Student: How does a binder grip a site that mixes greasy side chains with charges of both signs? It has to cover the nonpolar surface without burying charged groups unpaired. Here the target is a bacterial ArsR family transcriptional regulator, and the binder is an 86-residue minibinder.

The target sequence: MNQQNLSDPEDETPGDQDDILITGDEDIDRAARSLKAMSHPLRLKILCTLGSSEVSVQEIVEHVGTSQSNISQHLAILRDKGILSARKDANRVYYRVGDPRTLRLIGMMREVFCTM

The starting binder: SPDESDEEVAGLWPFLAPRLIRRLRRRGTRTAQRLARVLERIDRRGTPDDKLRAIVVALAFLYNMRRGRDRRRSRRAVNRFARLFD

Here is the predicted structure of the unmutated complex.
């Protein structure tokens, strides 16, 4: 069984605060609201595909594997909630994650699930 | 629609909760086992908001334990959350 790597001997000191750690009740509540906004399997896949990158709609469609119409509906929802920013360049639309709380959640999910 | 997100949380929970519970039980510490039991109780009787908070608490706990930072604060956050379901 692969345990968490505990190379840091200092454990939970007062001065070891990190915003990405999300341990306070108010931070948990804010993160829960962000999670609610992305609480759809397809939206999670889109957000994981984006990560911290800027990606075209066509690339998102290719990675996620459903219709462009279906993906565009979910992208609009995420944009309207302020989670994504869109940019047009010629005939293409590009998306990126602009919300710091959502980036933190994506990072936590990738770390917890992708390091098995 | 706004009400759709509660139904979507209900769809998200069956995907994430078993994975989180498995990882918590694999870790094997007393706090991890307590949180796994809380997730199981929330599965049976939790509101959508309970489920969202539980996902966040479990993710943050597993992330912090993996990084070796803030273990005491992370355990306290889990224990505070767990008391709501005792």
């Amino acid at each position: 069984m692969n345990q968490q790597n505990l190379s840091d001997p200092e454990d939970e000191t007062p001065g070891d605060q990190d915003d990405i750690l999300i341990t306070g009740d108010e931070d948990i509540d804010r993160a829960a609201r962000s999670l609610k906004a992305m609480s759809h399997p397809l939206r999670l896949k889109i957000l994981c595909t984006l990560g911290s990158s800027e990606v075209s709609v066509q690339e998102i469609v290719e990675h996620v594997g459903t219709s462009q119409s279906n993906i565009s509906q979910h992208l609009a929802i995420l944009r309207d909630k302020g989670i994504l920013s869109a940019r047009k360049d010629a005939n293409r639309v590009y998306y990126r994650v602009g919300d710091p709380r959502t980036l933190r959640l994506i990072g936590m999910m990738r770390e917890v699930f992708c390091t098995m | 629609s706004p009400d759709e997100s509660d139904e979507e949380v209900a769809g998200l929970w069956p995907f994430l909760a078993p994975r989180l519970i498995r990882r918590l039980r694999r870790r094997g510490t007393r706090t991890a086992q307590r949180l796994a039991r809380v997730l199981e109780r929330i599965d049976r009787r939790g509101t959508p908001d309970d489920k969202l908070r539980a996902i966040v608490v479990a993710l943050a706990f597993l992330y912090n334990m993996r990084r070796g930072r803030d273990r005491r604060r992370s355990r306290r956050a889990v224990n505070r959350f767990a008391r709501l379901f005792d």

Tutor: Every structure and outcome we discuss is a model's prediction, and none comes from experiment. The binder's helices 1 and 3 lie against a nonpolar surface that includes target I28, L35, M108, V112 and F113, while helix 4 reaches target T23 and D25. Each mutant is built on the best design so far and compared with it.

Student: Binder R71, in helix 4, touches target D11 and makes a backbone hydrogen bond to it. True or false: R71P is predicted to bind better?

Tutor: False, the two tie. Proline has no steady contact, and the binder shifts, taking its L62 off target V112. The D11 contact appears dispensable.

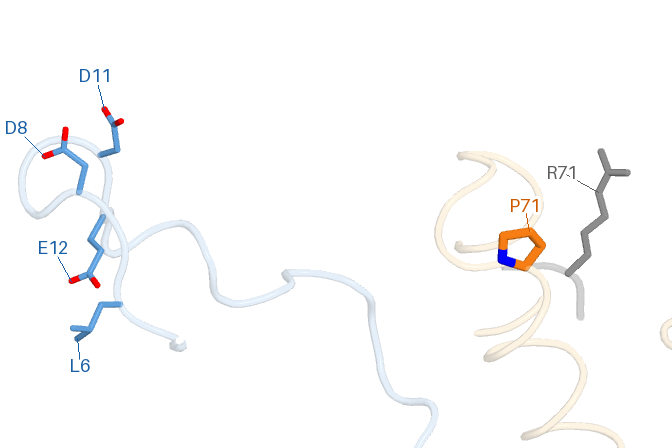
R71P near target D8, D11 and E12, with the old side chain gray, the new one orange and target residues blue. Each close-up shows one of several predicted models, with close polar atoms joined by dashes; the discussion ignores those that don't recur across predictions.

Student: Binder P2 has no lasting contact, while Y63 in helix 3 rests on target I20, M108 and E111. Is P2E with Y63H enhancing, neutral or detrimental for predicted affinity?

Tutor: Neutral. E2 stays free, and histidine keeps target M108 and hydrogen-bonds to E111. Binder L20 and L59 slip off target F113, so gains and losses may cancel.

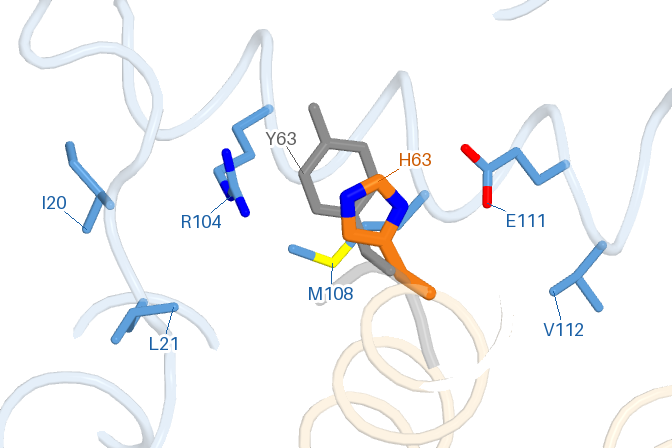
Y63H near target I20, M108 and E111.

Student: Binder R27 has no steady partner. R80, in helix 4, hydrogen-bonds to the target's T23 backbone and pairs with D25. What do R27S and R80K do to the modelled strength of the complex?

Tutor: They weaken it. Serine makes no contact, and lysine keeps the salt bridge but loses the hydrogen bond. The binder also shifts and gains polar contacts elsewhere, so the cause is unclear.

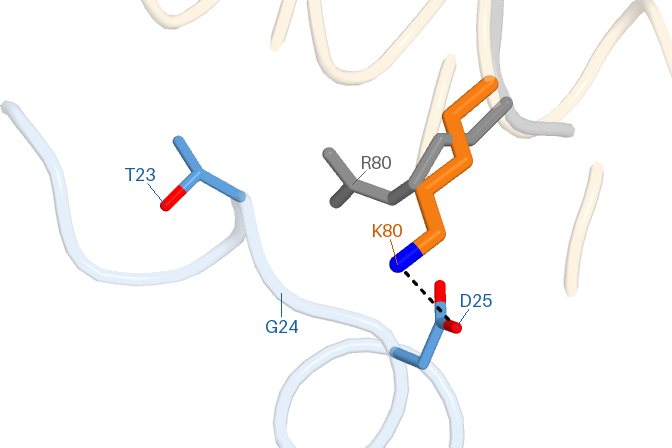
R80K beside target T23, G24 and D25.

Student: Binder R67 only grazes target E111, and loop residue D70 lies against target L21. How do R67I and D70Q look for predicted binding?

Tutor: Unremarkable, with binding about unchanged. Isoleucine finds no partner and glutamine still touches target L21, a contact that seemingly needs no charge.

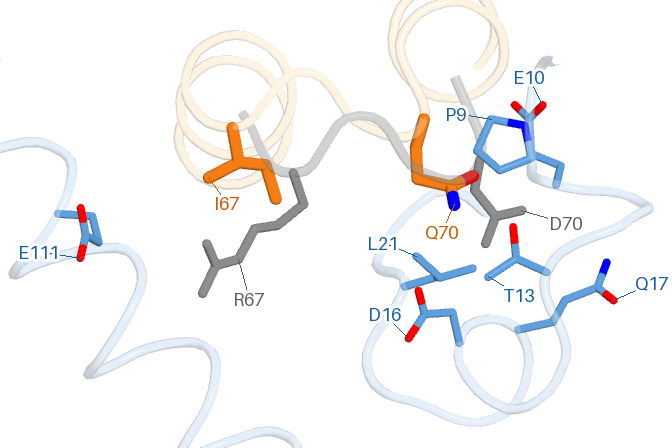
D70Q and R67I, with target Q17, L21 and E111.

Student: Binder V56, in helix 3, nestles against target I28, A31 and A32, and R73 in helix 4 hydrogen-bonds to target T23. True or false: V56W with R73H is predicted to bind better?

Tutor: False, it does far worse, and no reliable placement of the binder emerges. Tryptophan may be too big for a space that valine fills, though the histidine could share the blame.

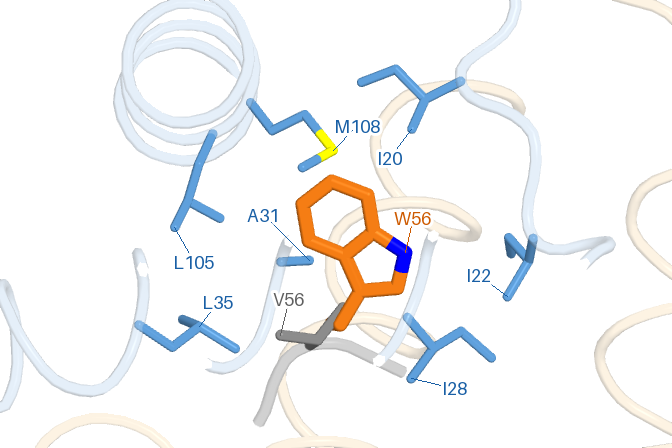
V56W among target I22, I28, A31 and L35.

Student: Back to binder R71 and its contact with target D11. How would you classify R71K for predicted affinity?

Tutor: Neutral. Lysine keeps the charge but loses the contact, and binder S5 leaves target K36. As with proline, letting go of D11 seems to cost little.

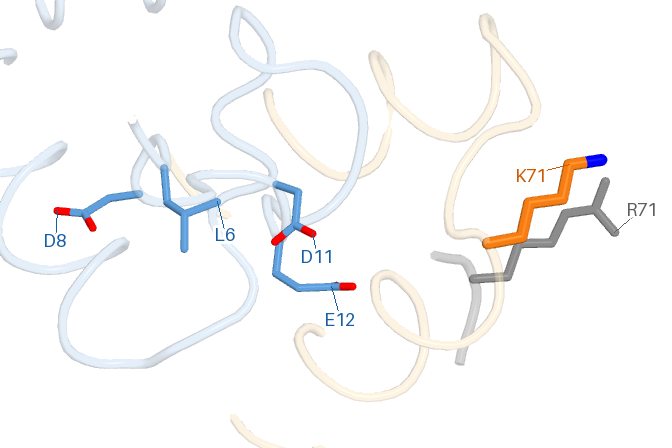
R71K near target D8, D11 and E12.

Student: Its neighbor R72 just brushes target D11. What does R72K do to the modelled complex?

Tutor: Nothing notable. Lysine has no steady partner. As the binder shifts, its Y63 gains a hydrogen bond to target R104 and its L12 leaves target L44, perhaps an even trade.

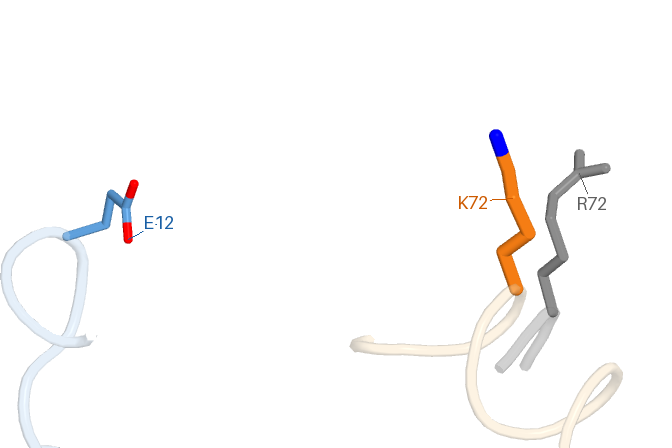
R72K near target E12.

Student: Binder R66, in helix 3, forms a salt bridge with target E111 and hydrogen-bonds to T115, while R71 touches target D11. How do R66Q and R71Y look?

Tutor: Predicted binding holds about level. Tyrosine settles on nothing, and glutamine hydrogen-bonds to the target's E111 backbone, possibly making up for the salt bridge.

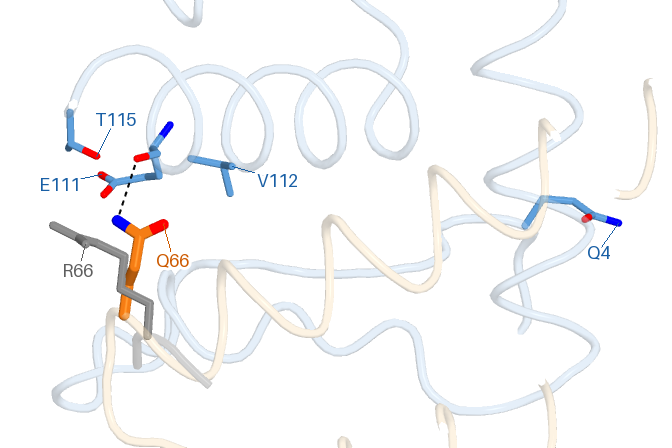
R66Q beside target E111, V112 and T115.

Student: Binder R26 has no regular contact, and R73 has its hydrogen bond to target T23. True or false: R26S with R73N is predicted to come out ahead?

Tutor: False, they tie. Serine stays free, and asparagine touches target T23 without the bond, which suggests that bond is not essential. None of these changes is carried forward.

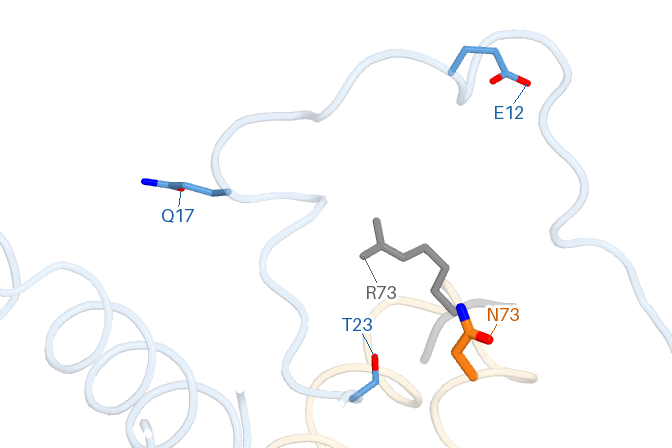
R73N near target Q17 and T23.

Student: Binder L16, in helix 1, leans on target F113, and Y63 covers target I20, M108 and E111. Is L16A with Y63H enhancing, neutral or detrimental?

Tutor: Enhancing, by prediction, and this becomes the best design so far. Histidine touches target M108 and hydrogen-bonds to R104 and E111. Alanine still meets target F113, and binder F15 joins it, although some leucine contacts are lost. The smaller residue may let helix 1 settle differently. Y63H tied when paired with P2E, which hints that L16A matters, but neither change appears alone.

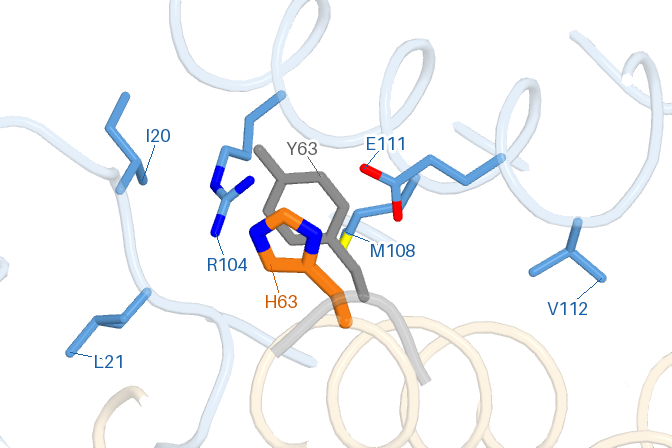
Y63H near target R104, M108 and E111.

Student: In that design, binder R23 in helix 1 hydrogen-bonds to the target's E111 backbone, and R71 has no steady contact. What do R23Y and R71A do to predicted strength?

Tutor: They reduce it. Tyrosine lies on target V112 without the hydrogen bond, alanine stays free, and binder H63 loses its bond to target R104. Position 71 has tolerated other changes, so R23Y is the likelier cause, perhaps because arginine suits exposed carbonyls near a helix end.

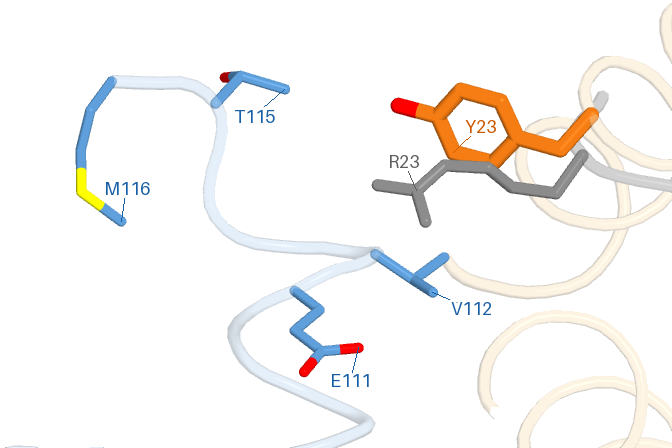
R23Y beside target E111, V112 and T115.

Student: Binder L12, in helix 1, sits against target L35 and S39. How does L12F look?

Tutor: Promising: predicted binding improves, and F12 joins A16 and H63 in the best design so far. The ring keeps target S39 and trades L35 for F113. Binder F15 now reaches target L44, binder L20 reaches V112, and binder I55 reaches F113. The larger aromatic side chain probably tightens this whole nonpolar cluster.

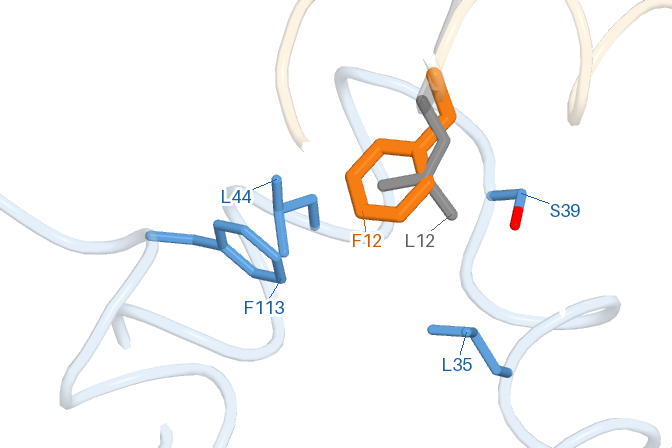
L12F among target L35, S39, L44 and F113.

Student: Binder R72 now has no steady contact. True or false: R72G is predicted to outperform that design?

Tutor: False, it ties. Glycine makes no contact either, and binder E8 leaves target S39. This side chain probably contributes little.

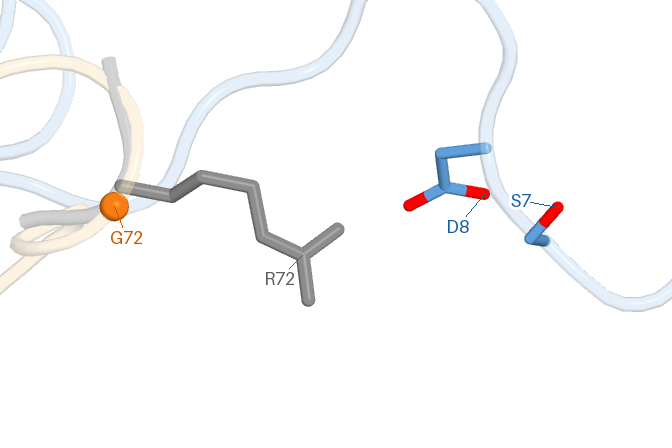
R72G near target S7 and D8.

Student: Binder L52, in helix 3, fits against target A32, L35 and K36. How would you classify L52M for predicted affinity?

Tutor: Detrimental. Methionine touches the same residues, and new contacts even appear elsewhere, so the contacts don't explain the loss. Its more flexible chain may cost more to hold in place.

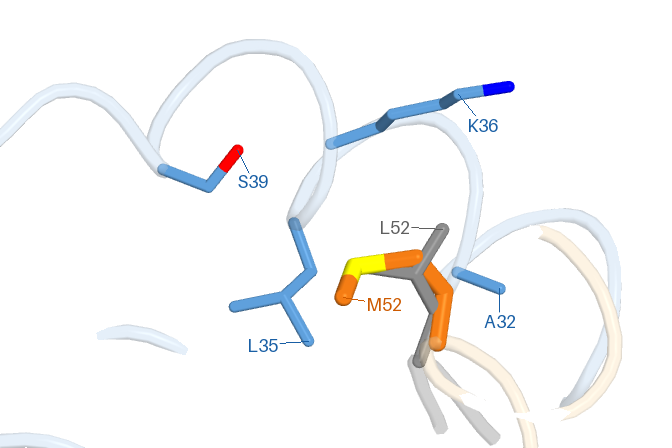
L52M against target A32, L35 and K36.

Student: Binder D6, in helix 1, forms a salt bridge with target K36, and H63 rests on target M108. What do D6Q and H63L do to the modelled complex?

Tutor: They weaken it greatly. Glutamine loses the bridge, leucine lies against target R104 and M108, and binder I55 leaves target F113. Losing a charge pair could hurt, as could placing a greasy group beside arginine, and this mutant cannot separate the two.

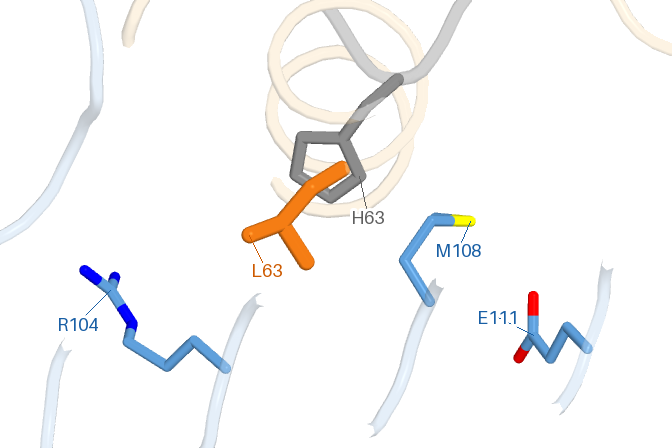
H63L near target R104, M108 and E111.

Student: Binder V56 still meets target I28, A31 and A32, and R73 touches target T23. How do V56I and R73W look?

Tutor: Poor; predicted binding deteriorates. Isoleucine leaves target I28 and reaches L35 and L105, while tryptophan spreads over T23 and a stretch near the target's N-terminus. That acidic stretch may be too mobile to reward contact. Extra bulk at binder position 56 may also displace helix 3, but both larger residues there came with changes at 73.

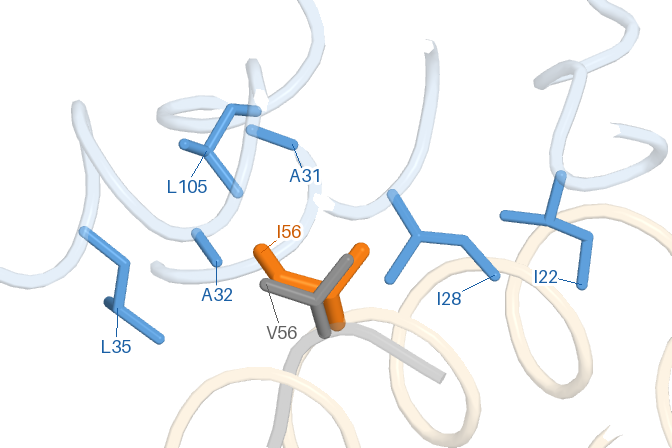
V56I among target I28, A31, A32, L35 and L105.

Student: Binder R80 still holds the target's T23 backbone and D25. True or false: R80K alone is predicted to bind better?

Tutor: False, the two are about equal. Lysine keeps only the salt bridge. That casts suspicion on R27S in the earlier pair, although the surrounding design differs now.

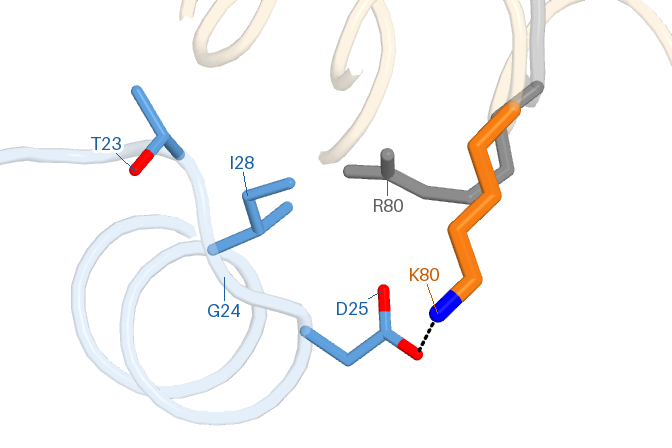
R80K near target T23, D25 and I28.

Student: And R80V, at that same position beside target T23 and D25: enhancing, neutral or detrimental?

Tutor: Neutral in the predictions. Valine has no steady contact, so even the salt bridge seems expendable, perhaps because water competes well at this edge.

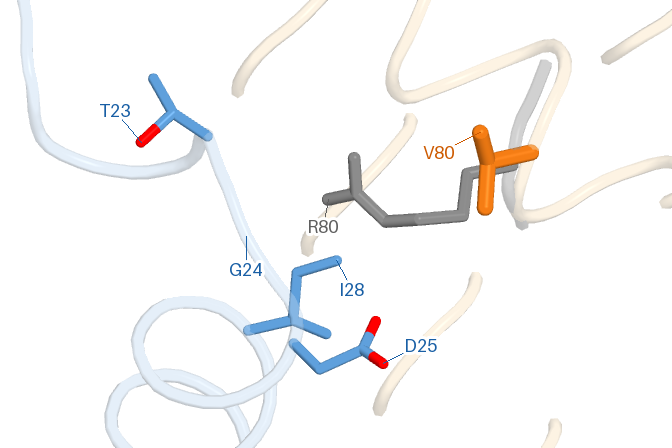
R80V near target T23, D25 and I28.

Student: Binder L59, in helix 3, is surrounded by target M108, M109, V112 and F113. What does L59W do to predicted strength?

Tutor: It lowers it sharply. Tryptophan keeps target M108 but turns toward I22 and R104, and binder R19, L20 and I55 all lose target F113. The ring probably cannot fit where leucine does and disrupts the cluster.

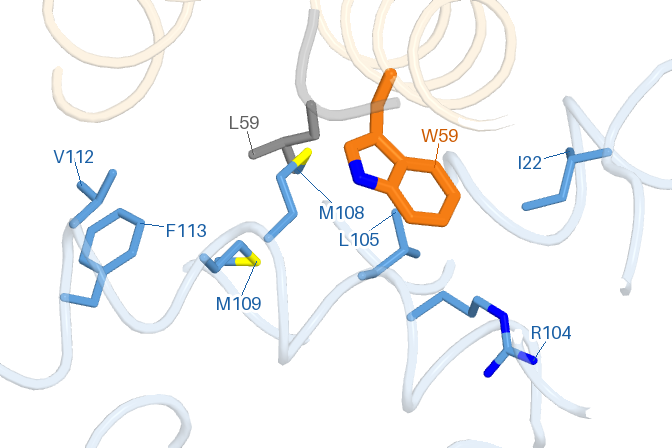
L59W among target I22, R104, M108 and F113.

Student: Which design is best overall?

Tutor: The one carrying L12F, L16A and Y63H. It is predicted to bind far better than the start, with a confidently modelled interface.

Its sequence: SPDESDEEVAGFWPFAAPRLIRRLRRRGTRTAQRLARVLERIDRRGTPDDKLRAIVVALAFLHNMRRGRDRRRSRRAVNRFARLFD

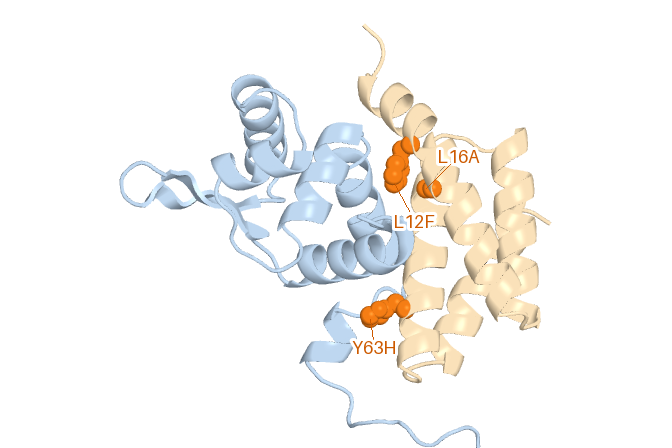
The final complex, with the target pale blue, the binder pale orange and side chains that differ from the start as orange spheres.

Student: So what does this target want from a binder?

Tutor: The predictions favor close nonpolar packing around target F113, from binder F12, F15, A16, L20, I55 and L59, continuing to L52 and V56 over the target's I28 to K36 helix. They favor an aromatic ring at binder position 12, leucine at 52 and 59, and probably valine at 56. Alanine at 16 and histidine at 63 are favored as a pair.

At the rim, they lean toward keeping binder D6 by target K36, R23 by the target's E111 backbone and a polar ring at 63, though that evidence comes from paired changes. Binder positions 71, 72 and 80 appear tolerant. They disfavor tryptophan at 59, methionine at 52 and probably extra bulk at 56, and they give no reason to chase contacts with the target's acidic N-terminal stretch.